The binder covered a mostly helical surface of the bacterial ATP-dependent Clp protease proteolytic subunit. Leucine, isoleucine, alanine and tyrosine side chains lay there among polar and charged groups, with a short stretch of strand alongside.

Target sequence: MYNPTVIDNNGKSERAYDIYSRLLKDRIIFVGTAIDETVANSIIAQLLYLEAEDPEKDIIMYINSPGGSVTDGMAIYDTMNYIKPDVQTVCVGQAASMGAFLLAAGAKGKRFALENSRIMIHQPLISGGLKGQATDISIHANELLKIKDRLAELLAKNTGKTKEQILRDTERDNYLSSEEAVNYGLIDSVFRR

Starting minibinder, 81 residues: SFEGLTPAQRRRRALKARMASAFIRTIRRRAADPGRPALRRRQVRAILAMLEQWDAEDPEWFAASPEAQEALRLAREYLRR

This is the structural model for those sequences.
């Protein structure tokens, strides 16, 4: 993975950092890819570190993600709620699926998107299909339905919509502009120049 | 200057030591607030994964870092429970 070096010049000296160390120094976590186990491990560890460094200062999570693993996204979500500092969320580019879920999970009043962001919500799915005996397929399908129900409950809580409205609105891919996301309750405001 | 480390690489090592110290505190800290749950196994697995990645990337530093070694020991002990 490419990790560019940046120079921090304060007029007195120059300090060289890799970009991610520099961002983390400012309490910035970037969710810039699809969410898988490796990405989630990194984000969770960063959240726990920043809490340990200062339990009172806000953390800023920038999100540009198509989503990904529900299990891993939920682990990030739980950690955002576990730690004491507020986690601000900012959509840059896109927040889709679990990316939108995490965007809406930011601290109330501190959830944002840039003007031209695209936000998408939908029900969970299984990539690649199901395999096995009929009983195995049924077990996995029932687990998916439980996950769908839980995600809808949490998204309803975070948007102020009813669970039933969330279920209707996430039946298929539902794309929202930044302004539409504010009106839906996914975010609190749009960042403009 | 030495060919082994750049200034940015030295600062990355320092950051890792600081993070390891924070992980030690986090793993040892009990929930002090009834509304705050104990550290979850998934969260400790995330810490362990990061420590193992550091060891793979920079084994000489990792072996010599008391903070990284203690954080590793604590994470493994927690997950054996």
């Amino acid at each position: 993975m490419y990790n560019p070096t940046v120079i921090d010049n304060n007029g007195k000296s120059e300090r060289a950092y890799d970009i991610y160390s520099r961002l983390l120094k400012d309490r910035i976590i970037f969710v810039g890819t699809a969410i898988d186990e490796t990405v989630a491990n990194s984000i969770i560890a960063q959240l726990l570190y920043l809490e340990a460094e200062d339990p009172e200062k806000d953390i800023i999570m920038y999100i540009n993600s198509p989503g990904g693993s529900v299990t891993d996204g939920m682990a990030i979500y739980d950690t955002m709620n576990y730690i004491k500092p507020d986690v601000q969320t900012v959509c840059v580019g896109q927040a889709a699926s679990m990316g939108a879920f995490l965007l809406a999970a930011g601290a109330k009043g501190k959830r944002f998107a840039l003007e031209n962001s695209r936000i998408m919500i939908h029900q969970p799915l299984i990539s690649g299909g199901l395999k096995g005996q009929a009983t195995d397929i049924s077990i996995h399908a029932n687990e998916l339905l439980k996950i769908k129900d839980r995600l809808a409950e949490l998204l309803a809580k975070n948007t102020g919509k009813t669970k039933e409205q969330i279920l209707r609105d996430t039946e298929r891919d539902n794309y929202l502009s930044s302004e539409e996301a504010v009106n839906y309750g996914l975010i609190d405001s749009v960042f403009r120049r | 200057s030495f060919e082994g480390l750049t200034p940015a690489q030295r600062r990355r090592r320092a950051l890792k030591a600081r993070m390891a110290s924070a992980f030690i505190r986090t793993i040892r800290r009990r929930a002090a607030d009834p509304g705050r749950p104990a550290l979850r196994r998934r969260q400790v697995r995330a810490i362990l994964a990061m420590l193992e990645q550091w060891d793979a990337e920079d084994p000489e530093w990792f072996a010599a870092s008391p903070e990284a070694q203690e954080a590793l020991r604590l994470a493994r002990e927690y997950l054996r429970r």

Every structure and outcome here came from a model's prediction, not from an experiment. In the starting design, binder helix 1 ran from target Ala16 and Tyr17 toward target Tyr49 and Glu53, while helix 2 lay across target Asn41, Ile44, Leu48 and Tyr82. Each round introduced mutations into the best binder so far, called the parent sequence.

Round 1 tested Arg18Ile. With it in place, the binder was predicted to fall far short of the parent sequence. Arg18, on helix 1, had formed a salt bridge with target Glu53, which a short hydrocarbon side chain cannot do. The variant had no reliable placement on the target, so blaming the lost bridge was an inference.

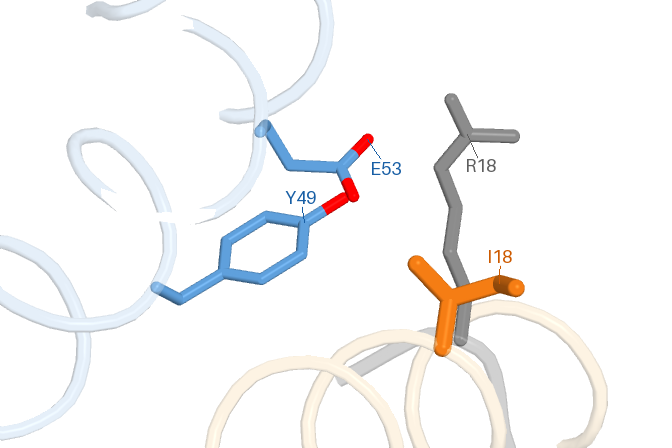
Arg18Ile is overlaid on the parent pose near target Tyr49 and Glu53, with the old side chain gray, the new one orange and target residues blue. Dashes in these pictures mark polar contacts in a single prediction; some don't hold up in repeat predictions, and the text doesn't count them.

Round 2 brought Arg42Ser/Gln43Leu, and this variant was modelled as binding far worse. On helix 2, Arg42 had paired with target Asp72 and hydrogen-bonded to target Asn41, while Gln43 had hydrogen-bonded to target Thr79. No convincing complex emerged. Serine probably lacked the reach and charge, and leucine the polar tip, but their effects could not be separated.

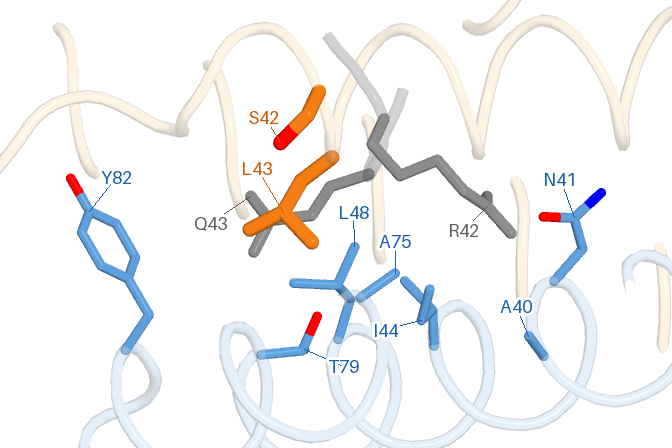
Arg42Ser/Gln43Leu is shown with target Asn41, Ile44, Leu48 and Thr79.

In round 3, predicted binding under Ala8Trp/Met19Tyr was severely impaired. Binder Ala8 had rested against target Ala16 and Tyr17, and binder Met19 against target Leu24 and Tyr49. Either new ring might have crowded helix 1, though the variant's position was too uncertain to tell.

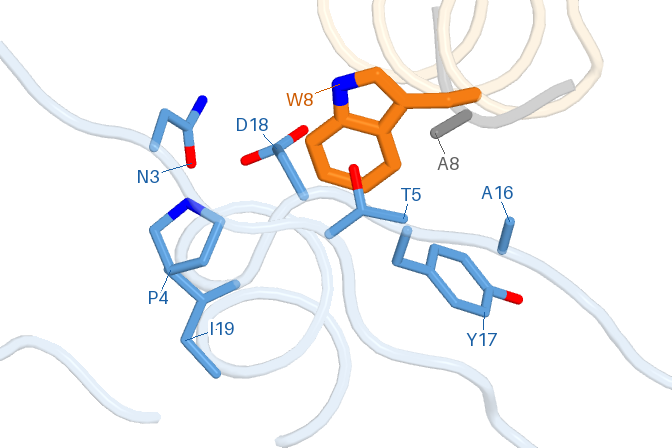
Ala8Trp is overlaid on the parent pose beside target Ala16, Tyr17 and Asp18.

In round 4, Ala46Asn was predicted to reduce affinity sharply relative to the parent sequence. The methyl group of binder Ala46 had fitted against target Asn41 and Ile44. The variant could not be placed reliably, plausibly because that spot had no room for a larger, polar amide.

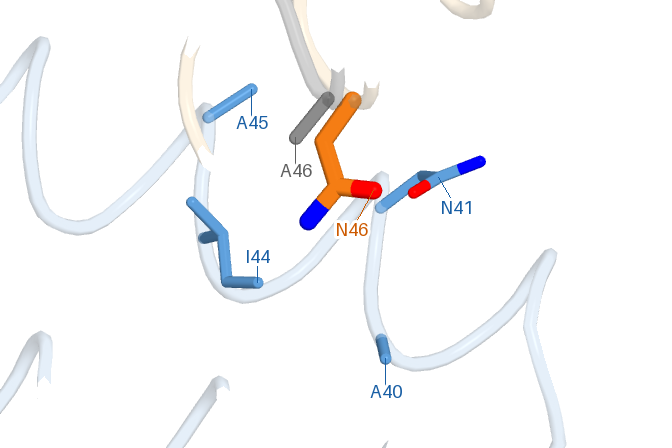
Ala46Asn is overlaid on the parent pose among target Ala40, Asn41, Ile44 and Ala45.

Ile47Val, in round 5, was expected to lower affinity greatly. Binder Ile47 had pressed against target Leu48, whereas valine, one carbon smaller, only grazed it. Binder Phe23 also lost target Ala45 and Tyr49. Despite some new contacts elsewhere, this small deletion on helix 2 seemed to loosen the packing of both helices.

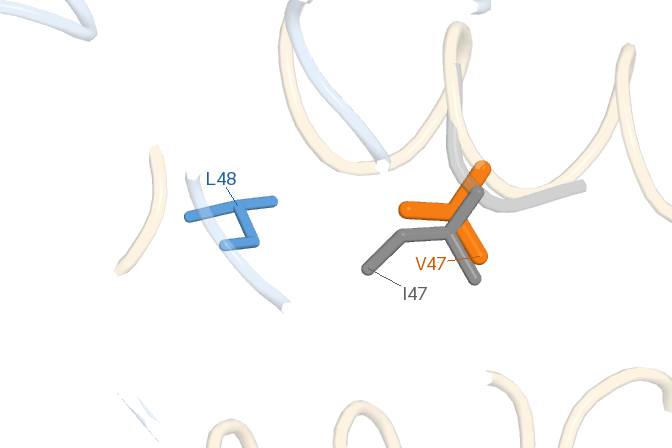
Ile47Val is shown beside target Leu48.

Round 6 tested Ala8Glu/Arg40Lys, with which the binder was predicted to outperform the parent sequence. Neither site explained why: Glu8 gave up alanine's packing and approached the like charge of target Glu14, and binder position 40 had no lasting contact before or after. Elsewhere, binder Arg18 gained packing and a hydrogen bond with target Tyr49, and binder Arg11 left the repelling target Arg15. Both mutations were carried forward.

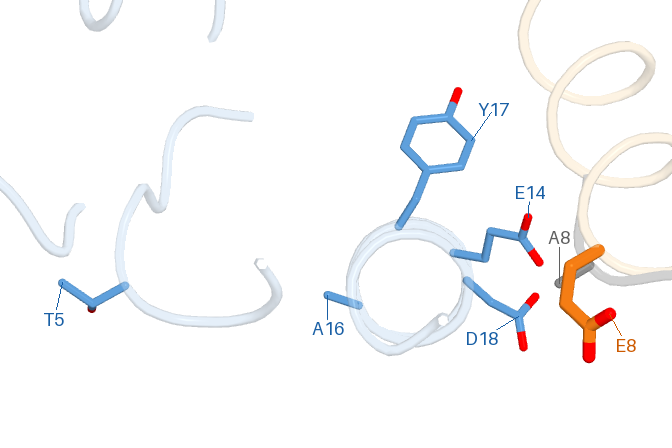
Ala8Glu is shown with target Glu14, Ala16 and Tyr17.

Round 7 brought Arg42Ser/Gln43Met, a variant computed to bind far worse. It yielded no trustworthy structure. Methionine resembles glutamine in length but could not be expected to replace its hydrogen bond to target Thr79. Since Arg42Ser was shared with round 2, losing the bridge to target Asp72 was a possible common cause, though never isolated.

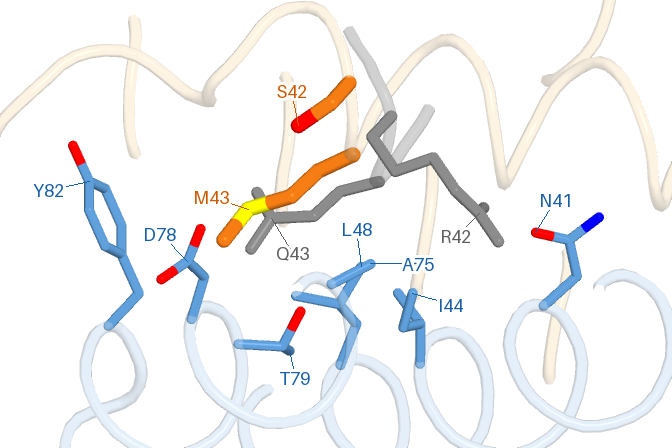
Arg42Ser/Gln43Met is shown with target Asn41, Ala75, Thr79 and Tyr82.

In round 8, modelled binding under Arg18Glu was impaired. The glutamate kept a hydrogen bond to target Tyr49 but lost the packing there, and it exchanged the salt bridge with target Glu53 for one with target Lys25. The reversed charge thus found a partner, but apparently not one that repaid the losses.

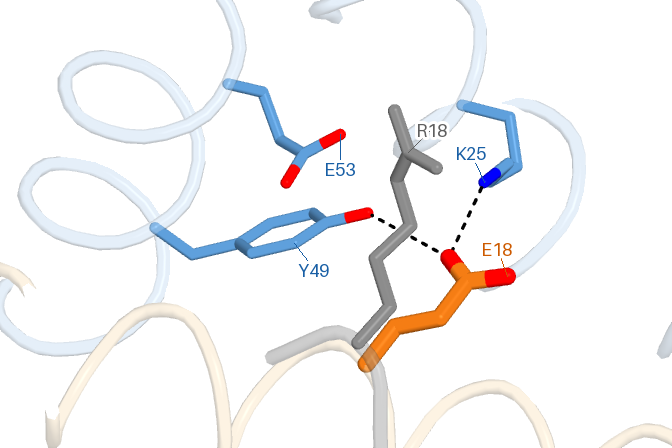
Arg18Glu is shown with target Lys25, Tyr49 and Glu53.

In round 9, Glu8Ala/Arg11Glu was predicted to enhance affinity over the parent sequence. The restored Ala8 settled back against target Ala16 and Tyr17. Binder Arg11 had only brushed target Asp18, whereas Glu11 lay against target Arg15 and Tyr17 and formed a salt bridge with that arginine. Complementary charge and recovered packing may both have helped. The pair was kept, alongside binder Lys40.

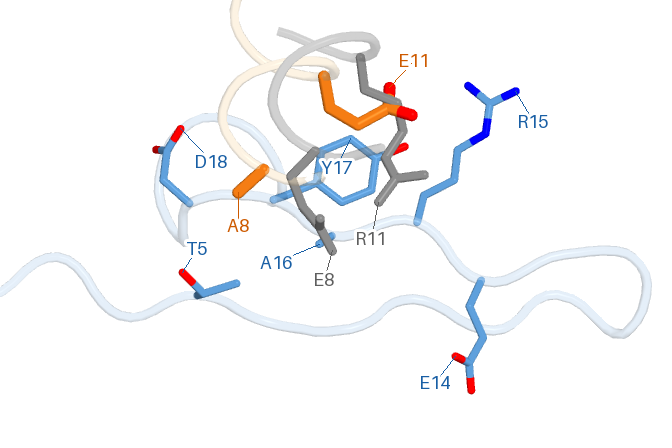
Glu8Ala/Arg11Glu is shown with target Glu14, Arg15, Ala16 and Tyr17.

Ala8Leu/Met19Leu, in round 10, was expected to lower affinity greatly. No dependable arrangement on the target was found. Branched leucine may have fitted target Leu24 and Tyr49 less well than flexible methionine, or been too bulky at binder position 8. As in round 3, the two positions were confounded.

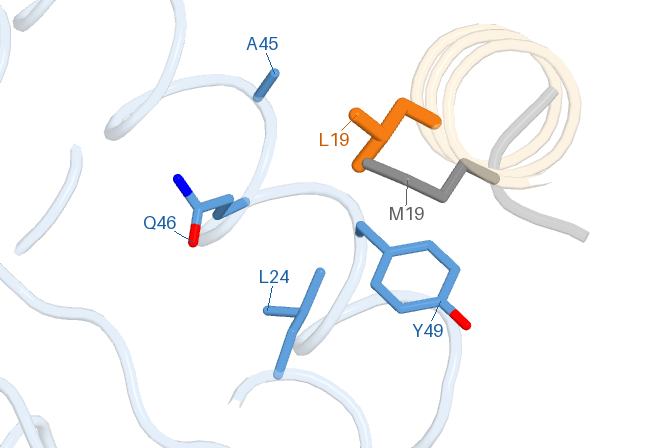
Met19Leu is shown with target Leu24, Ala45, Gln46 and Tyr49.

Round 11 tested Leu15Tyr, and with it the binder was predicted to underperform the parent sequence. Tyrosine kept leucine's contacts with target Ser21 and Tyr49, reached target Leu24, and hydrogen-bonded to the backbone of target Ser21 and Lys25. However, binder Ala8 lost target Tyr17. The ring may have nudged helix 1 out of place, so richer local contacts did not mean a better design.

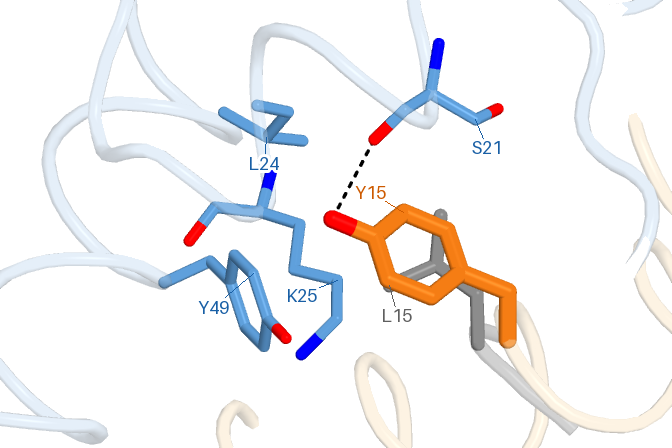
Leu15Tyr is shown with target Ser21, Leu24, Lys25 and Tyr49.

Round 12 brought Arg25Lys/Arg29Phe, which was modelled as binding worse. Arg25 had formed a salt bridge with target Glu53, and lysine did not maintain it despite having the same charge. Binder position 29 made no persistent contact as either residue. The lost bridge was the likelier cause, although neither mutation was tested alone.

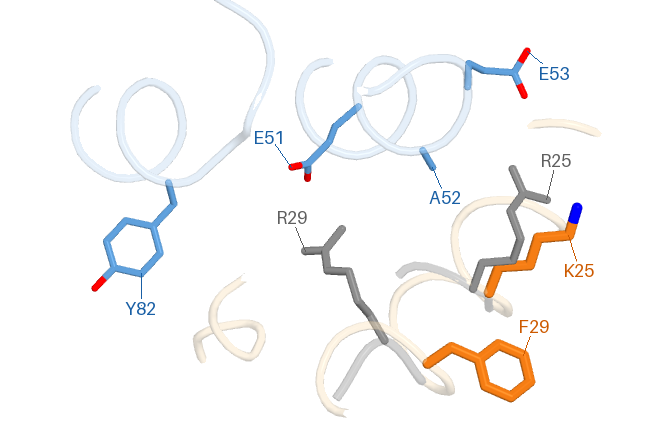
Arg25Lys/Arg29Phe is shown with target Glu51, Ala52, Glu53 and Tyr82.

In round 13, predicted binding under Phe23Leu was impaired. The binder's ring had covered target Ala45 and Tyr49. Leucine kept the tyrosine but traded the alanine for target Leu48, while binder Leu15 lost target Tyr49 and binder Met50 lost target Ser42. A broad, flat side chain apparently suited this patch better.

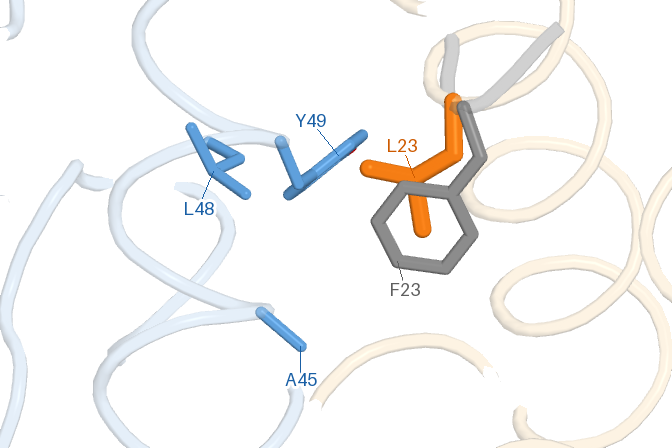
Phe23Leu is shown with target Ala45, Leu48 and Tyr49.

In round 14, Glu11Ile/Ala49Ser was predicted to reduce affinity sharply compared with the parent sequence. Isoleucine removed the charge that had paired with target Arg15, and serine added a hydroxyl where binder Ala49 had touched target Asn41. Either could have mattered, and there was no credible bound structure to examine.

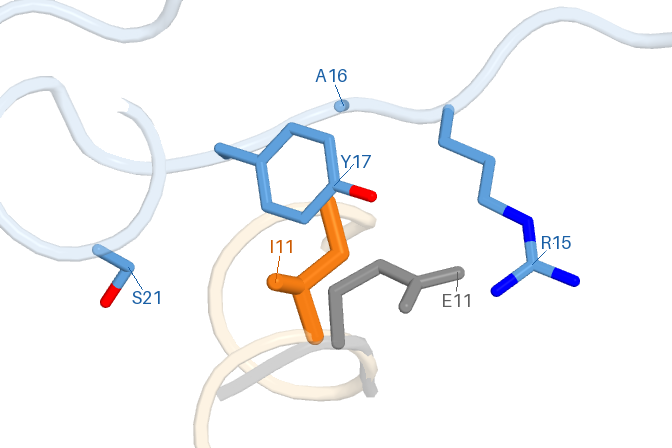
Glu11Ile is overlaid on the parent pose near target Arg15, Ala16 and Tyr17.

Ala8Thr/Phe23Ile, in round 15, was expected to lower affinity greatly. The binding geometry was left unresolved. Both new residues branch close to the backbone, which helices tend to disfavor, and isoleucine removed the ring that had covered target Ala45 and Tyr49. Round 13 made that ring a reasonable suspect.

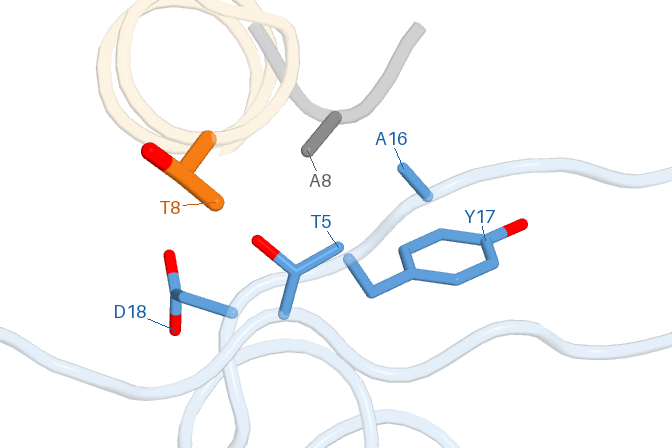
Ala8Thr is shown with target Thr5, Ala16, Tyr17 and Asp18.

Round 16 tested Ala22Glu, with which the binder was predicted to fall far below the parent sequence. Binder Ala22 had sat against target Tyr49. The variant found no well-defined position, perhaps because glutamate brought bulk to a close contact and negative charge near target Glu53.

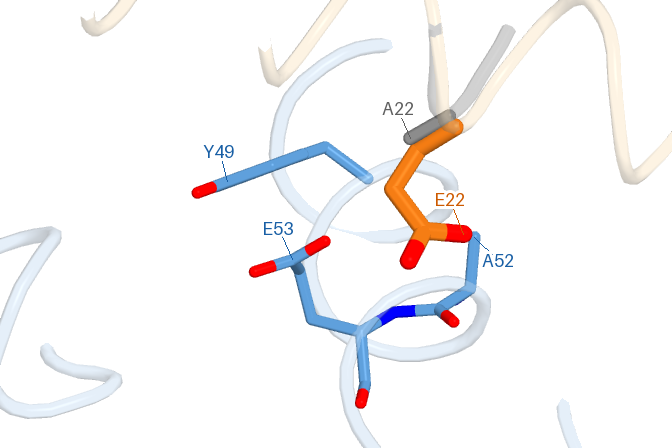
Ala22Glu is overlaid on the parent pose beside target Tyr49, Ala52 and Glu53.

Round 17 brought Arg30Phe, and this variant was computed to bind better. Arg30, on helix 1, had lacked a stable partner on the target, whereas phenylalanine lay against target Tyr82. The added aromatic contact seemed to outweigh the loss of a hydrogen bond between that tyrosine and the backbone of binder Pro37. The mutation was carried forward.

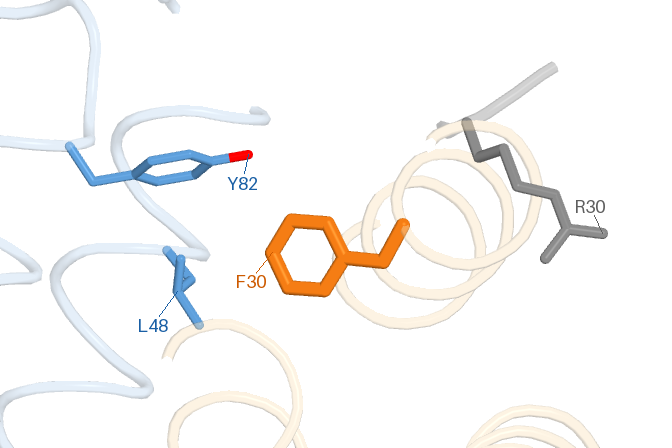
Arg30Phe is shown near target Leu48 and Tyr82, with the old binder overlaid on the new pose.

In round 18, predicted binding under Ala8Thr/Leu15Asp was roughly preserved. Thr8 gave up target Ala16 and Tyr17 and merely skimmed target Asp18. Asp15 replaced leucine's packing with a hydrogen bond to target Ser21 and a salt bridge to target Lys25, while binder Arg12 engaged target Glu14 and Tyr17. These gains may have balanced the lost packing, and the parent sequence was retained.

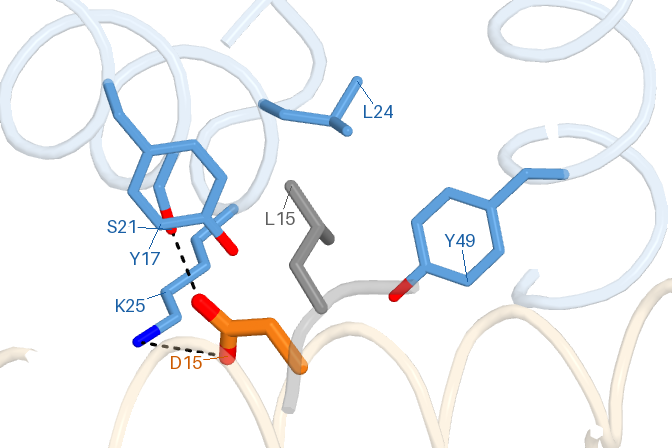
Leu15Asp is shown with target Tyr17, Ser21, Leu24, Lys25 and Tyr49.

The best design overall came from round 17. It differed from the start by Arg11Glu/Arg30Phe/Arg40Lys and was predicted to bind far better, with a confidently modelled interface.

Final sequence: SFEGLTPAQRERRALKARMASAFIRTIRRFAADPGRPALKRRQVRAILAMLEQWDAEDPEWFAASPEAQEALRLAREYLRR

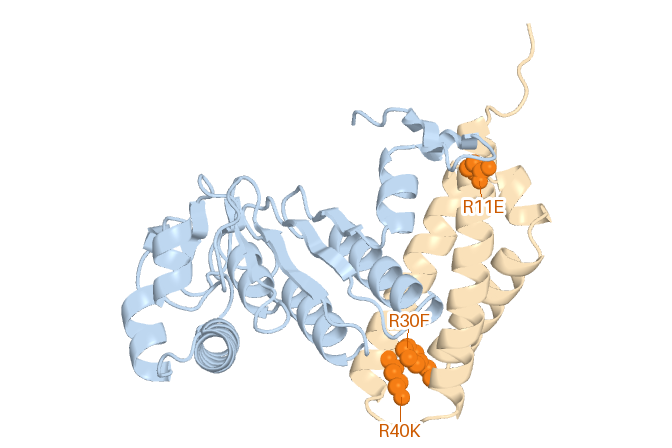
The whole final complex shows the target in pale blue, the binder in pale orange and the side chains of Arg11Glu/Arg30Phe/Arg40Lys as orange spheres.

Taken together, the predictions favored a closely fitted hydrophobic center. Single mutations supported binder Ile47 against target Leu48, binder Phe23 over target Ala45 and Tyr49, and binder Phe30 against target Tyr82. They also favored small alanines at binder positions 22 and 46, where the helices approached the target closely. Binder Met19, against target Leu24 and Tyr49, had support only from paired mutations.

Around that center, the predictions favored matched polar partners: binder Glu11 near target Arg15, binder Arg25 with target Glu53, binder Arg42 with target Asp72, and binder Gln43 with target Thr79, all likewise judged from pairs. Arginine also beat both replacements at binder position 18, although the final model retained neither its salt bridge nor that of binder Glu11. Binder positions 8 and 15 accepted some polar substitutions when contacts shifted elsewhere. The changes to avoid, by these predictions, were trimming the central hydrophobic side chains, putting larger polar groups at binder positions 22 and 46 or tyrosine at 15, and removing the arginines that faced the target's acidic residues.